# Minibinder mutations against ribonuclease P protein component

The target is the ribonuclease P protein component from Ammonifex.

Target sequence: MGCGSRRISSSGLGRREFEAVFKKGRSSTSGGVVVYILPNHLPVFRLGFAVSRKVGNAVRRNRVRRLLREVCRLNQAWFQPGYDYVLLGMASTGKAEYAALEQAARRALRGPKVKE

Starting binder sequence: DEEDEKIERQFLRYQAILVRLQGIVYDDEASKKTKKKAKKLLRKLKKEAKKFFKAMGAEEEPDPALLAFFESIDYLISLQ

Computed backbone of the complex, before any changes:
């Protein structure tokens, strides 16, 4: 039982917004995690998750996606309203534990800042 | 698998170069000449990465990391 309220749902990106973040967003990488950040000009932040096919089969990819989603759910303070974020797990994340993914995501998010 | 680890390591090296060049293209303080040089380097990066991933057989299957990488390069080169 955690806090009952969240600022923003992690399911806020449609296909077009997801593609725009990949194409136009600033990116940074650490520990097998690549983070893409793009201004959305809204009073909320939104999250998207992707996993490289090289992680493995659908079961392995779904596990990594769930871990990345949980990392972000537990660390919502990392994210700023007004931005869309996509987190992408590379092949090496297939066997990573929560702590390693959390550290990688945090470091990747402290990379280059996006200007409006 | 050792081949996949090699591909990932090289991808991350290319990704790091992209991050640096992307920073230059988006830097409002950078001169037009500096941005043009960054775009030339992005074209070289694209050619080198395509050659590497083709040699490793990675282009045969779509992967979101590779798609994002090449789409980002093309977009950056296209900016005025």
């Amino acid at each position: 039982m955690g806090c009952g309220s969240r600022r923003i749902s992690s399911s806020g990106l449609g296909r077009r917004e997801f593609e725009a973040v990949f194409k136009k967003g600033r990116s940074s990488t650490s520990g097998g995690v690549v983070v893409y950040i793009l201004p959305n000009h809204l009073p909320v932040f939104r999250l998207g998750f992707a996993v490289s096919r090289k992680v493995g089969n659908a079961v392995r990819r779904n596990r990594v996606r769930r871990l990345l989603r949980e990392v972000c759910r537990l660390n919502q303070a990392w994210f700023q309203p007004g931005y869309d974020y996509v987190l992408l797990g590379m092949a090496s994340t297939g066997k990573a534990e929560y702590a390693a993914l959390e550290q990688a995501a945090r470091r990747a998010l402290r990379g280059p800042k996006v200007k409006e | 698998d050792e081949e996949d680890e090699k591909i990932e390591r090289q991808f991350l090296r290319y990704q790091a170069i992209l991050v640096r060049l992307q920073g230059i293209v988006y830097d409002d303080e950078a001169s037009k000449k500096t941005k043009k040089k960054a775009k030339k380097l992005l074209r070289k990066l694209k050619k080198e990465a395509k050659k590497f991933f083709k040699a490793m057989g990675a282009e045969e299957e779509p992967d979101p990391a590779l798609l994002a990488f090449f789409e980002s390069i093309d977009y950056l080169i296209s900016l005025q």

All structures and binding effects here are computed rather than measured, so they may be mistaken.

## Helix 3 and the loop before it

The Y75S mutation removes a tyrosine on binder helix 3 that packs against the target's Lys23 and Lys24. The mutant is predicted to bind worse than the starting design, which remains the best design so far. It has no reliable modelled pose. An aromatic ring can lie along the hydrocarbon stems of lysines, and serine is probably too small to cover that surface.

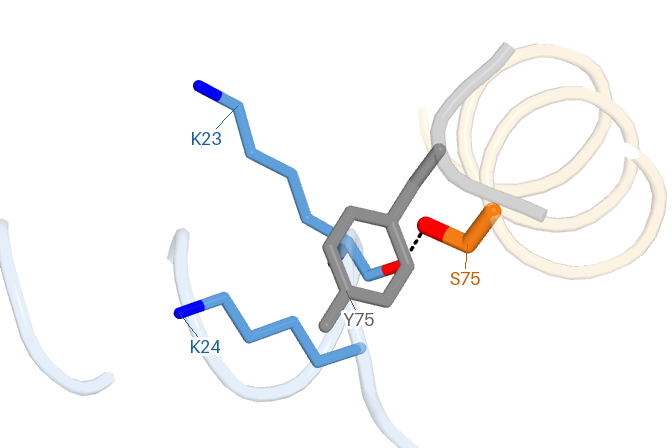
Y75S beside the target's Lys23 and Lys24, with the old side chain in gray, the new one in orange and target residues in blue. Dashes in these pictures mark polar contacts in a single prediction; some don't hold up in repeat predictions, and the text doesn't count them.

E61F replaces a glutamate in the loop before helix 3 that only grazes the target's Arg53. This mutant is predicted to bind worse and is set aside. Its placement on the target is uncertain, and the faint original contact does little to explain the loss.

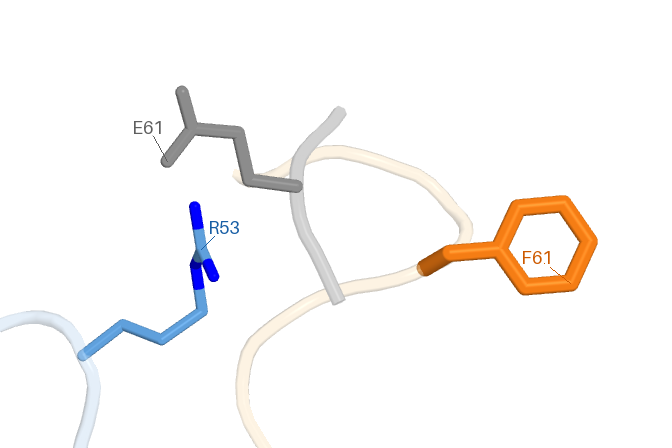
E61F near the target's Arg53, with the mutant laid onto the earlier design's pose.

## Helix 1 and the entrance to helix 3

G23Q and P62Q come together. Gly23 on binder helix 1 brushes the target's Arg26, while Pro62 in the loop brushes its Arg53. The pair is predicted to bind about as well as the starting design and is not kept. Gln23 finds no lasting contact. Gln62 forms a backbone hydrogen bond to the target's Arg53, and the binder's Ala65 now packs against the target's Leu88, but the binder's Asp63 loses its bond to the Arg53 backbone. These gains and losses may simply cancel.

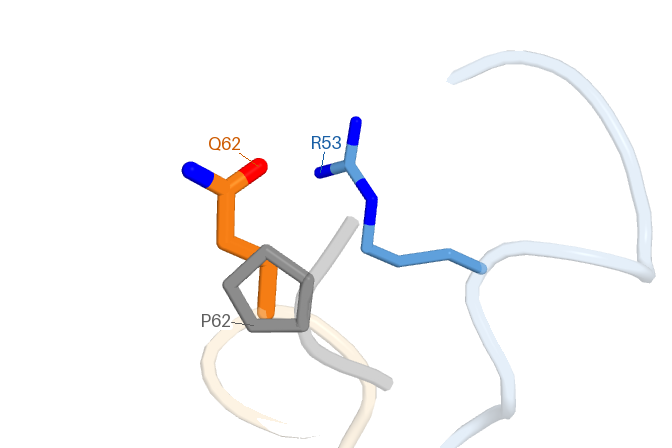
P62Q beside the target's Arg53.

The next mutant combines L18K and P64I. Leu18 on helix 1 has no steady partner, and Pro64, at the start of helix 3, lightly touches the target's Val51, Ser52, Arg53 and Leu88. It is predicted to bind much better and becomes the best design so far, carrying both mutations forward.

Lys18 only skims the target's Ser27, whereas Ile64 packs against the target's Phe22. The binder's Ser72 also gains packing and a hydrogen bond with the target's Lys23, the bond going to its backbone. On helix 1, Glu8, Gln15 and Gln22 lose packing with the target's Ala91, Thr29 and Arg26, respectively. A branched hydrocarbon against an aromatic ring is a plausible source of the gain, though this mutant alone cannot separate the two mutations.

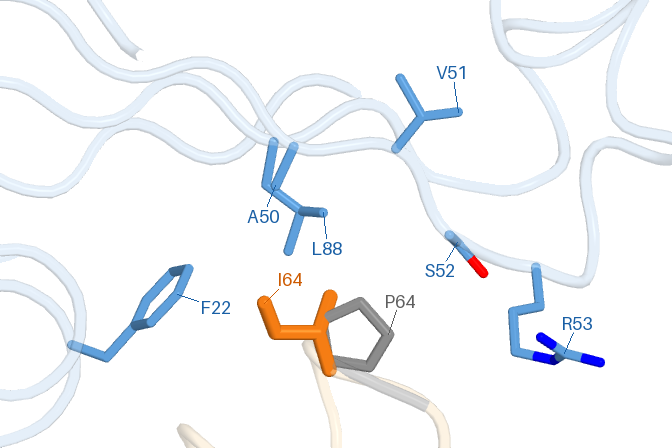
P64I among the target's Phe22, Ala50, Val51, Ser52, Arg53 and Leu88.

## Position 12 and the loop

L12E is paired with E61L. Leu12 on binder helix 1 packs against the target's Thr29, and Glu61 has no steady contact in the best design so far. Together they are predicted to bind much worse, so neither is kept. The model cannot place this mutant with confidence. A carboxylate may be a poor substitute for leucine against the threonine's methyl group, but the loop mutation could also be responsible.

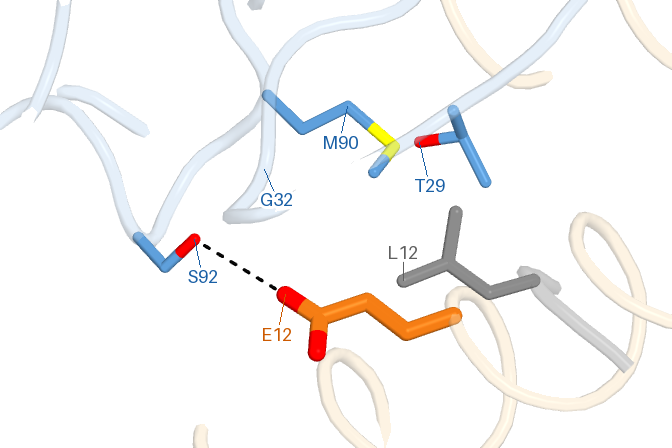
L12E with the target's Thr29, Gly32, Met90 and Ser92.

L12K puts the opposite charge on that Thr29 contact, alongside A58T at a loop alanine with no regular target partner. This mutant is also predicted to bind much worse and is dropped. Again no dependable pose emerges. The two results suggest that position 12 prefers a nonpolar side chain to either charge, although neither mutation is tested alone.

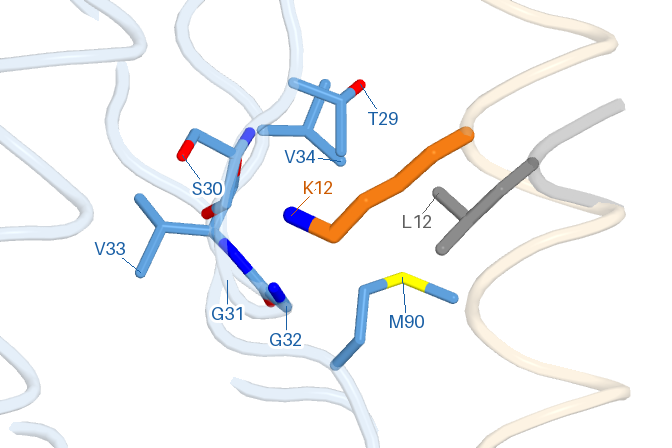
L12K near the target's Thr29 to Val34 and Met90, with the mutant laid onto the earlier design's pose.

## The loop and helix 2

A58G and E61N alter two binder loop residues, neither in steady contact with the target. The mutant is predicted to bind worse, leaving the best design so far unchanged. Gly58 stays clear of the target, while Asn61 makes a backbone hydrogen bond to the target's Arg53. Glycine may loosen the loop enough to outweigh that bond, or the loop may depend on its glutamate.

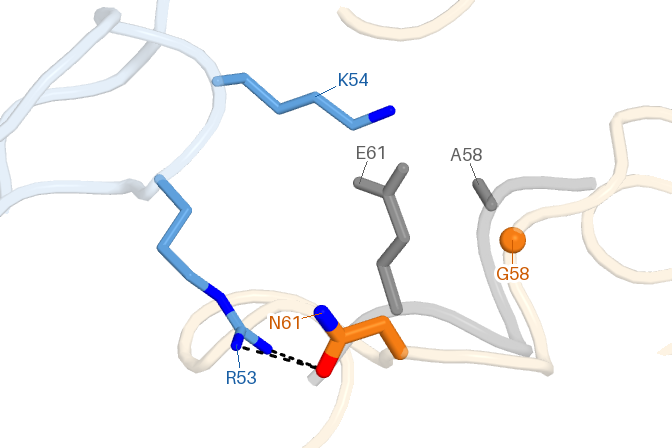
E61N and A58G near the target's Arg53 and Lys54.

E59L changes another loop glutamate that makes no consistent contact with the target. It is predicted to bind better and joins L18K and P64I in the best design so far. Leu59 has no steady contact either, and the binder's Ser72 loses its packing against the target's Lys23, so the contacts do not account for the gain. An effect on the loop's own shape is possible.

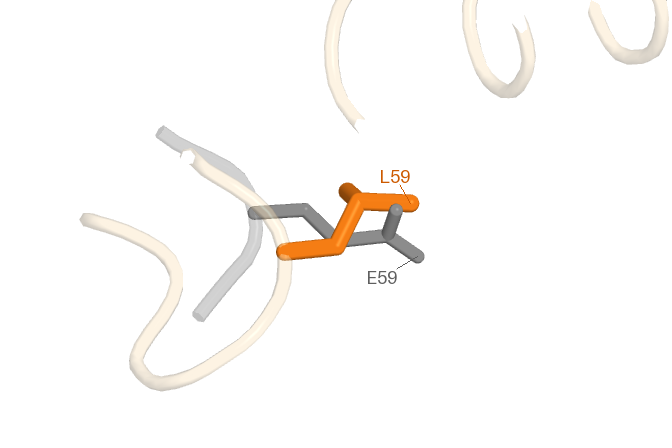
E59L, with no target residue close enough to draw.

On binder helix 2, A55K replaces an alanine that has no stable target contact. The mutant is predicted to bind much worse and is discarded. Lys55 does not engage the target, and the binder's Glu71 gains packing against the target's Lys23, neither of which explains the drop. A long, charged side chain might disturb the way the binder's helices and loop fit together.

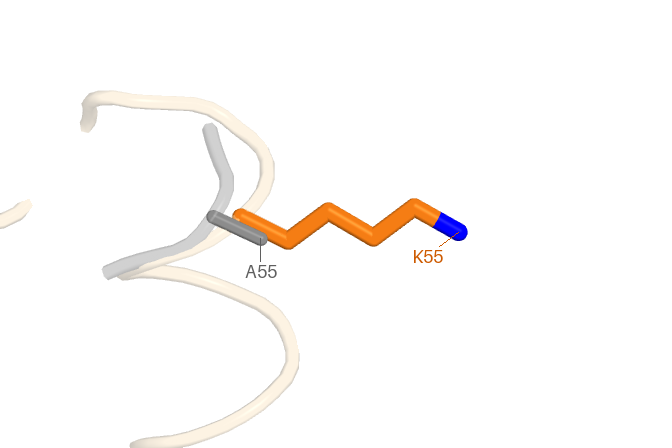
A55K, with no target residue near enough to be shown.

## Helix 1 along the target's strand

Y26L replaces a binder tyrosine that hydrogen-bonds to the backbone of the target's Lys24 and packs against its Arg26. The mutant is predicted to bind worse, so the tyrosine stays. Leu26 preserves the packing but has no hydroxyl for the hydrogen bond. Tyrosine probably suits this spot because it can do both jobs.

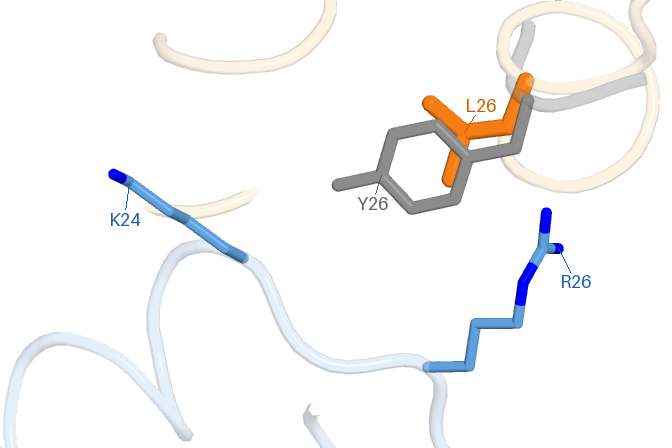
Y26L beside the target's Lys24 and Arg26.

V19S changes a helix 1 valine that makes only slight contact with the target's Ser27. This mutant is predicted to bind better and becomes the best design so far, adding to L18K, P64I and E59L. Ser19 hydrogen-bonds to the backbone of Ser27, and the binder's Ser72 regains its packing against the target's Lys23. The likely benefit is that a small hydroxyl satisfies a backbone group on the strand, which valine cannot do.

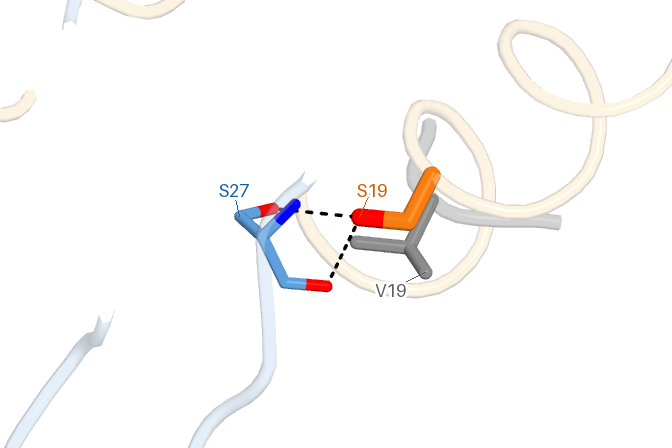
V19S beside the target's Ser27.

## The contacts at Arg53, Phe22 and Gly25

E61D shortens the loop glutamate, which in the best design so far just grazes the target's Arg53. Despite keeping the charge, it is predicted to bind much worse and is not retained. Asp61 forms a salt bridge with Arg53, but the binder's pose shifts. The new pairing may come at the expense of the fit elsewhere. Since phenylalanine, leucine, asparagine and aspartate all appear here in poorer mutants, glutamate's length and charge may both matter to the loop.

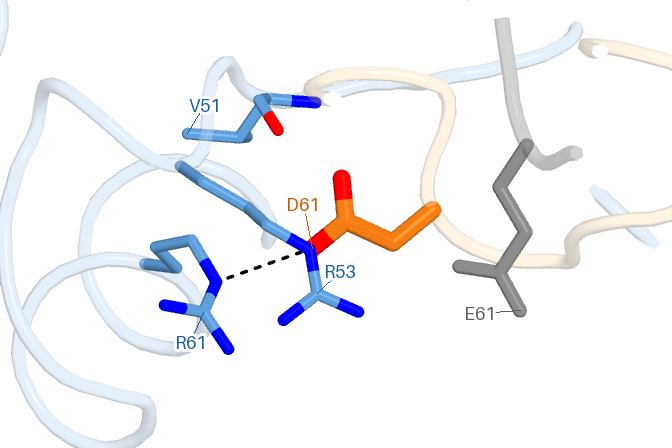
E61D with the target's Val51, Arg53 and Arg61, with the old binder laid onto the new pose.

Q22N and I64L are made together. The binder's Gln22 hydrogen-bonds to the backbone of the target's Lys24 and Gly25, and its Ile64 packs against the target's Phe22. The combination is predicted to bind much worse and is set aside. Its pose is too uncertain to read contacts from. Asparagine may fall short of the backbone, and leucine's different branching may fit the ring less well, but the blame cannot be divided.

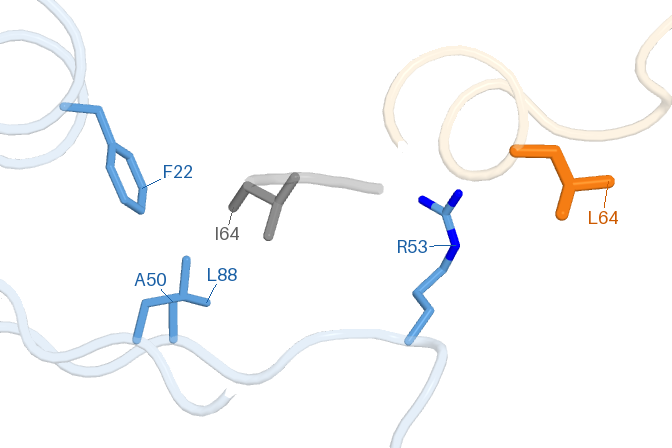
I64L near the target's Phe22, Ala50, Arg53 and Leu88, with the mutant laid onto the earlier design's pose.

## The two ends of helix 1 and the start of helix 3

E8F replaces a binder glutamate that packs against the target's Met90 and Ser92, and hydrogen-bonds to the Ala91 and Ser92 backbone and the Ser92 side chain. The mutant is predicted to bind much worse, so Glu8 remains. Phe8 keeps the packing but loses all those bonds, and the binder's Ser72 stops packing against the target's Lys23. The carboxylate probably caps the start of a short target helix, where exposed backbone NH groups need acceptors that a ring cannot supply.

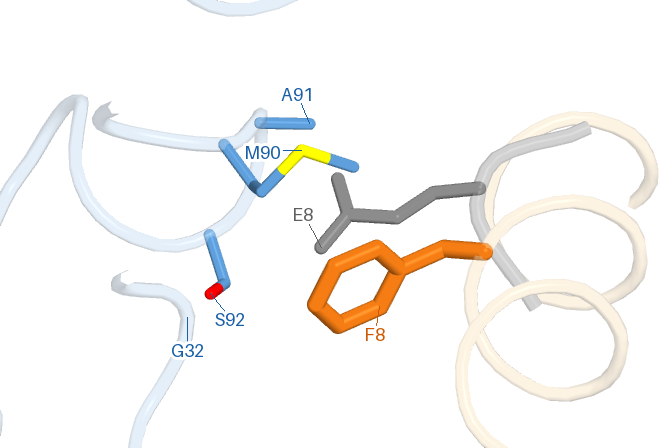
E8F with the target's Gly32, Met90, Ala91 and Ser92.

Q22S, made alone, shortens the binder side chain that bonds to the backbone of the target's Lys24 and Gly25. It is predicted to bind much worse and is not kept. No trustworthy pose is found. Serine is polar but probably cannot span the gap, which agrees with the Q22N mutant in pointing to a need for glutamine's reach.

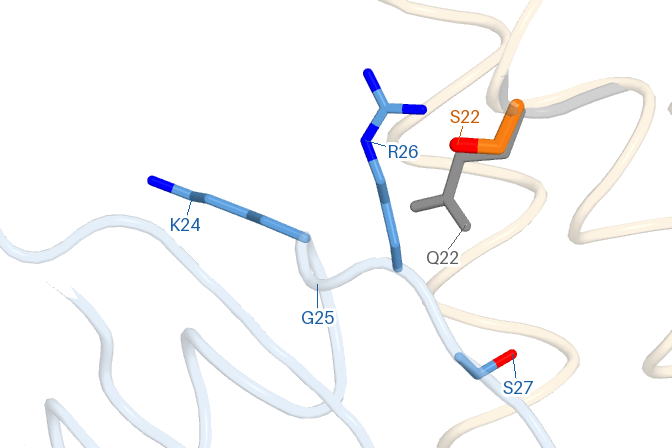
Q22S near the target's Lys24, Gly25, Arg26 and Ser27, with the mutant laid onto the earlier design's pose.

I64P restores the starting proline in place of the isoleucine that packs against the target's Phe22. The reversion is predicted to bind much worse, and Ile64 stays. Pro64 merely brushes the target's Arg53, and the binder's Ala65 loses its packing against the target's Met90. Because Lys18 is still present, this isolates the value of Ile64, which likely lies in reaching Phe22 and helping to seat helix 3.

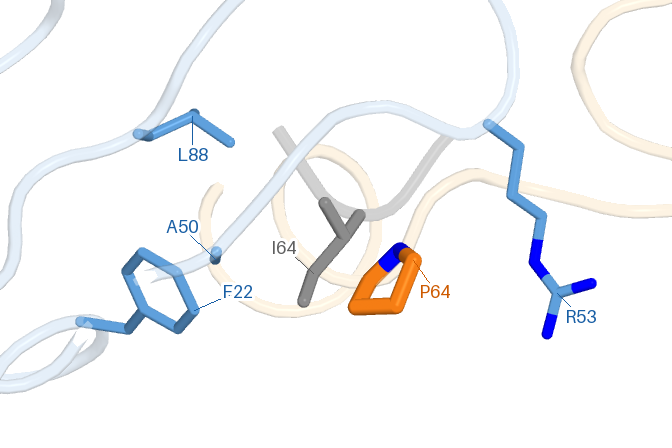
I64P among the target's Phe22, Ala50, Arg53 and Leu88.

## The resulting design

The best design overall carries L18K, V19S, E59L and P64I. It has a confidently modelled interface and is predicted to bind much better than the starting design.

Final binder sequence: DEEDEKIERQFLRYQAIKSRLQGIVYDDEASKKTKKKAKKLLRKLKKEAKKFFKAMGALEEPDIALLAFFESIDYLISLQ

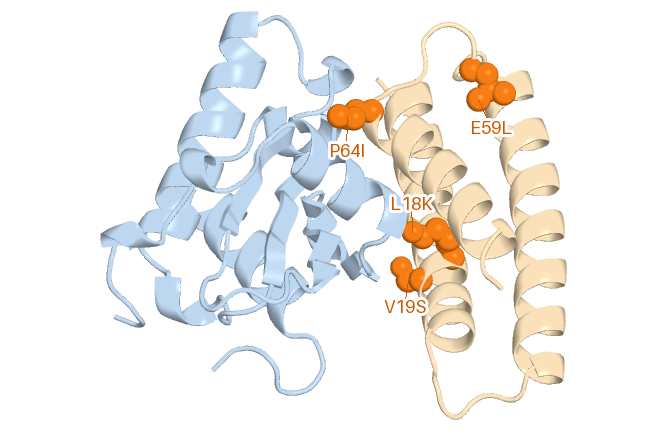
The whole final complex, with the target in pale blue, the binder in pale orange and side chains that differ from the start as orange spheres.

## What this target wants from a binder

Along binder helix 1, the predictions favor polar side chains that reach the target's backbone: Glu8 at Ala91 and Ser92, a small hydroxyl at position 19 for Ser27, a full-length Gln22 at Lys24 and Gly25, and Tyr26 at Lys24. Leucine appears preferable at position 12, against the target's Thr29. The binder's Asp4, Phe11, Gln15 and Asp63 meet the target's Lys54, Met90, Ser27 and Ser52, respectively, but are untested.

On helix 3, the predictions favor packing, with isoleucine at position 64 against the target's Phe22 and a large side chain such as Tyr75 across its Lys23 and Lys24. Away from the main contacts, they favor Leu59, Ala55 and Glu61, for reasons that remain unclear.

They argue against shortening Gln22, trading backbone hydrogen bonds for packing alone, returning proline to position 64 and, more tentatively, putting a charge at position 12. Extra bonds to the target's Arg53 are also a poor goal in themselves, since no mutant that gains one from a mutated residue is predicted to bind better.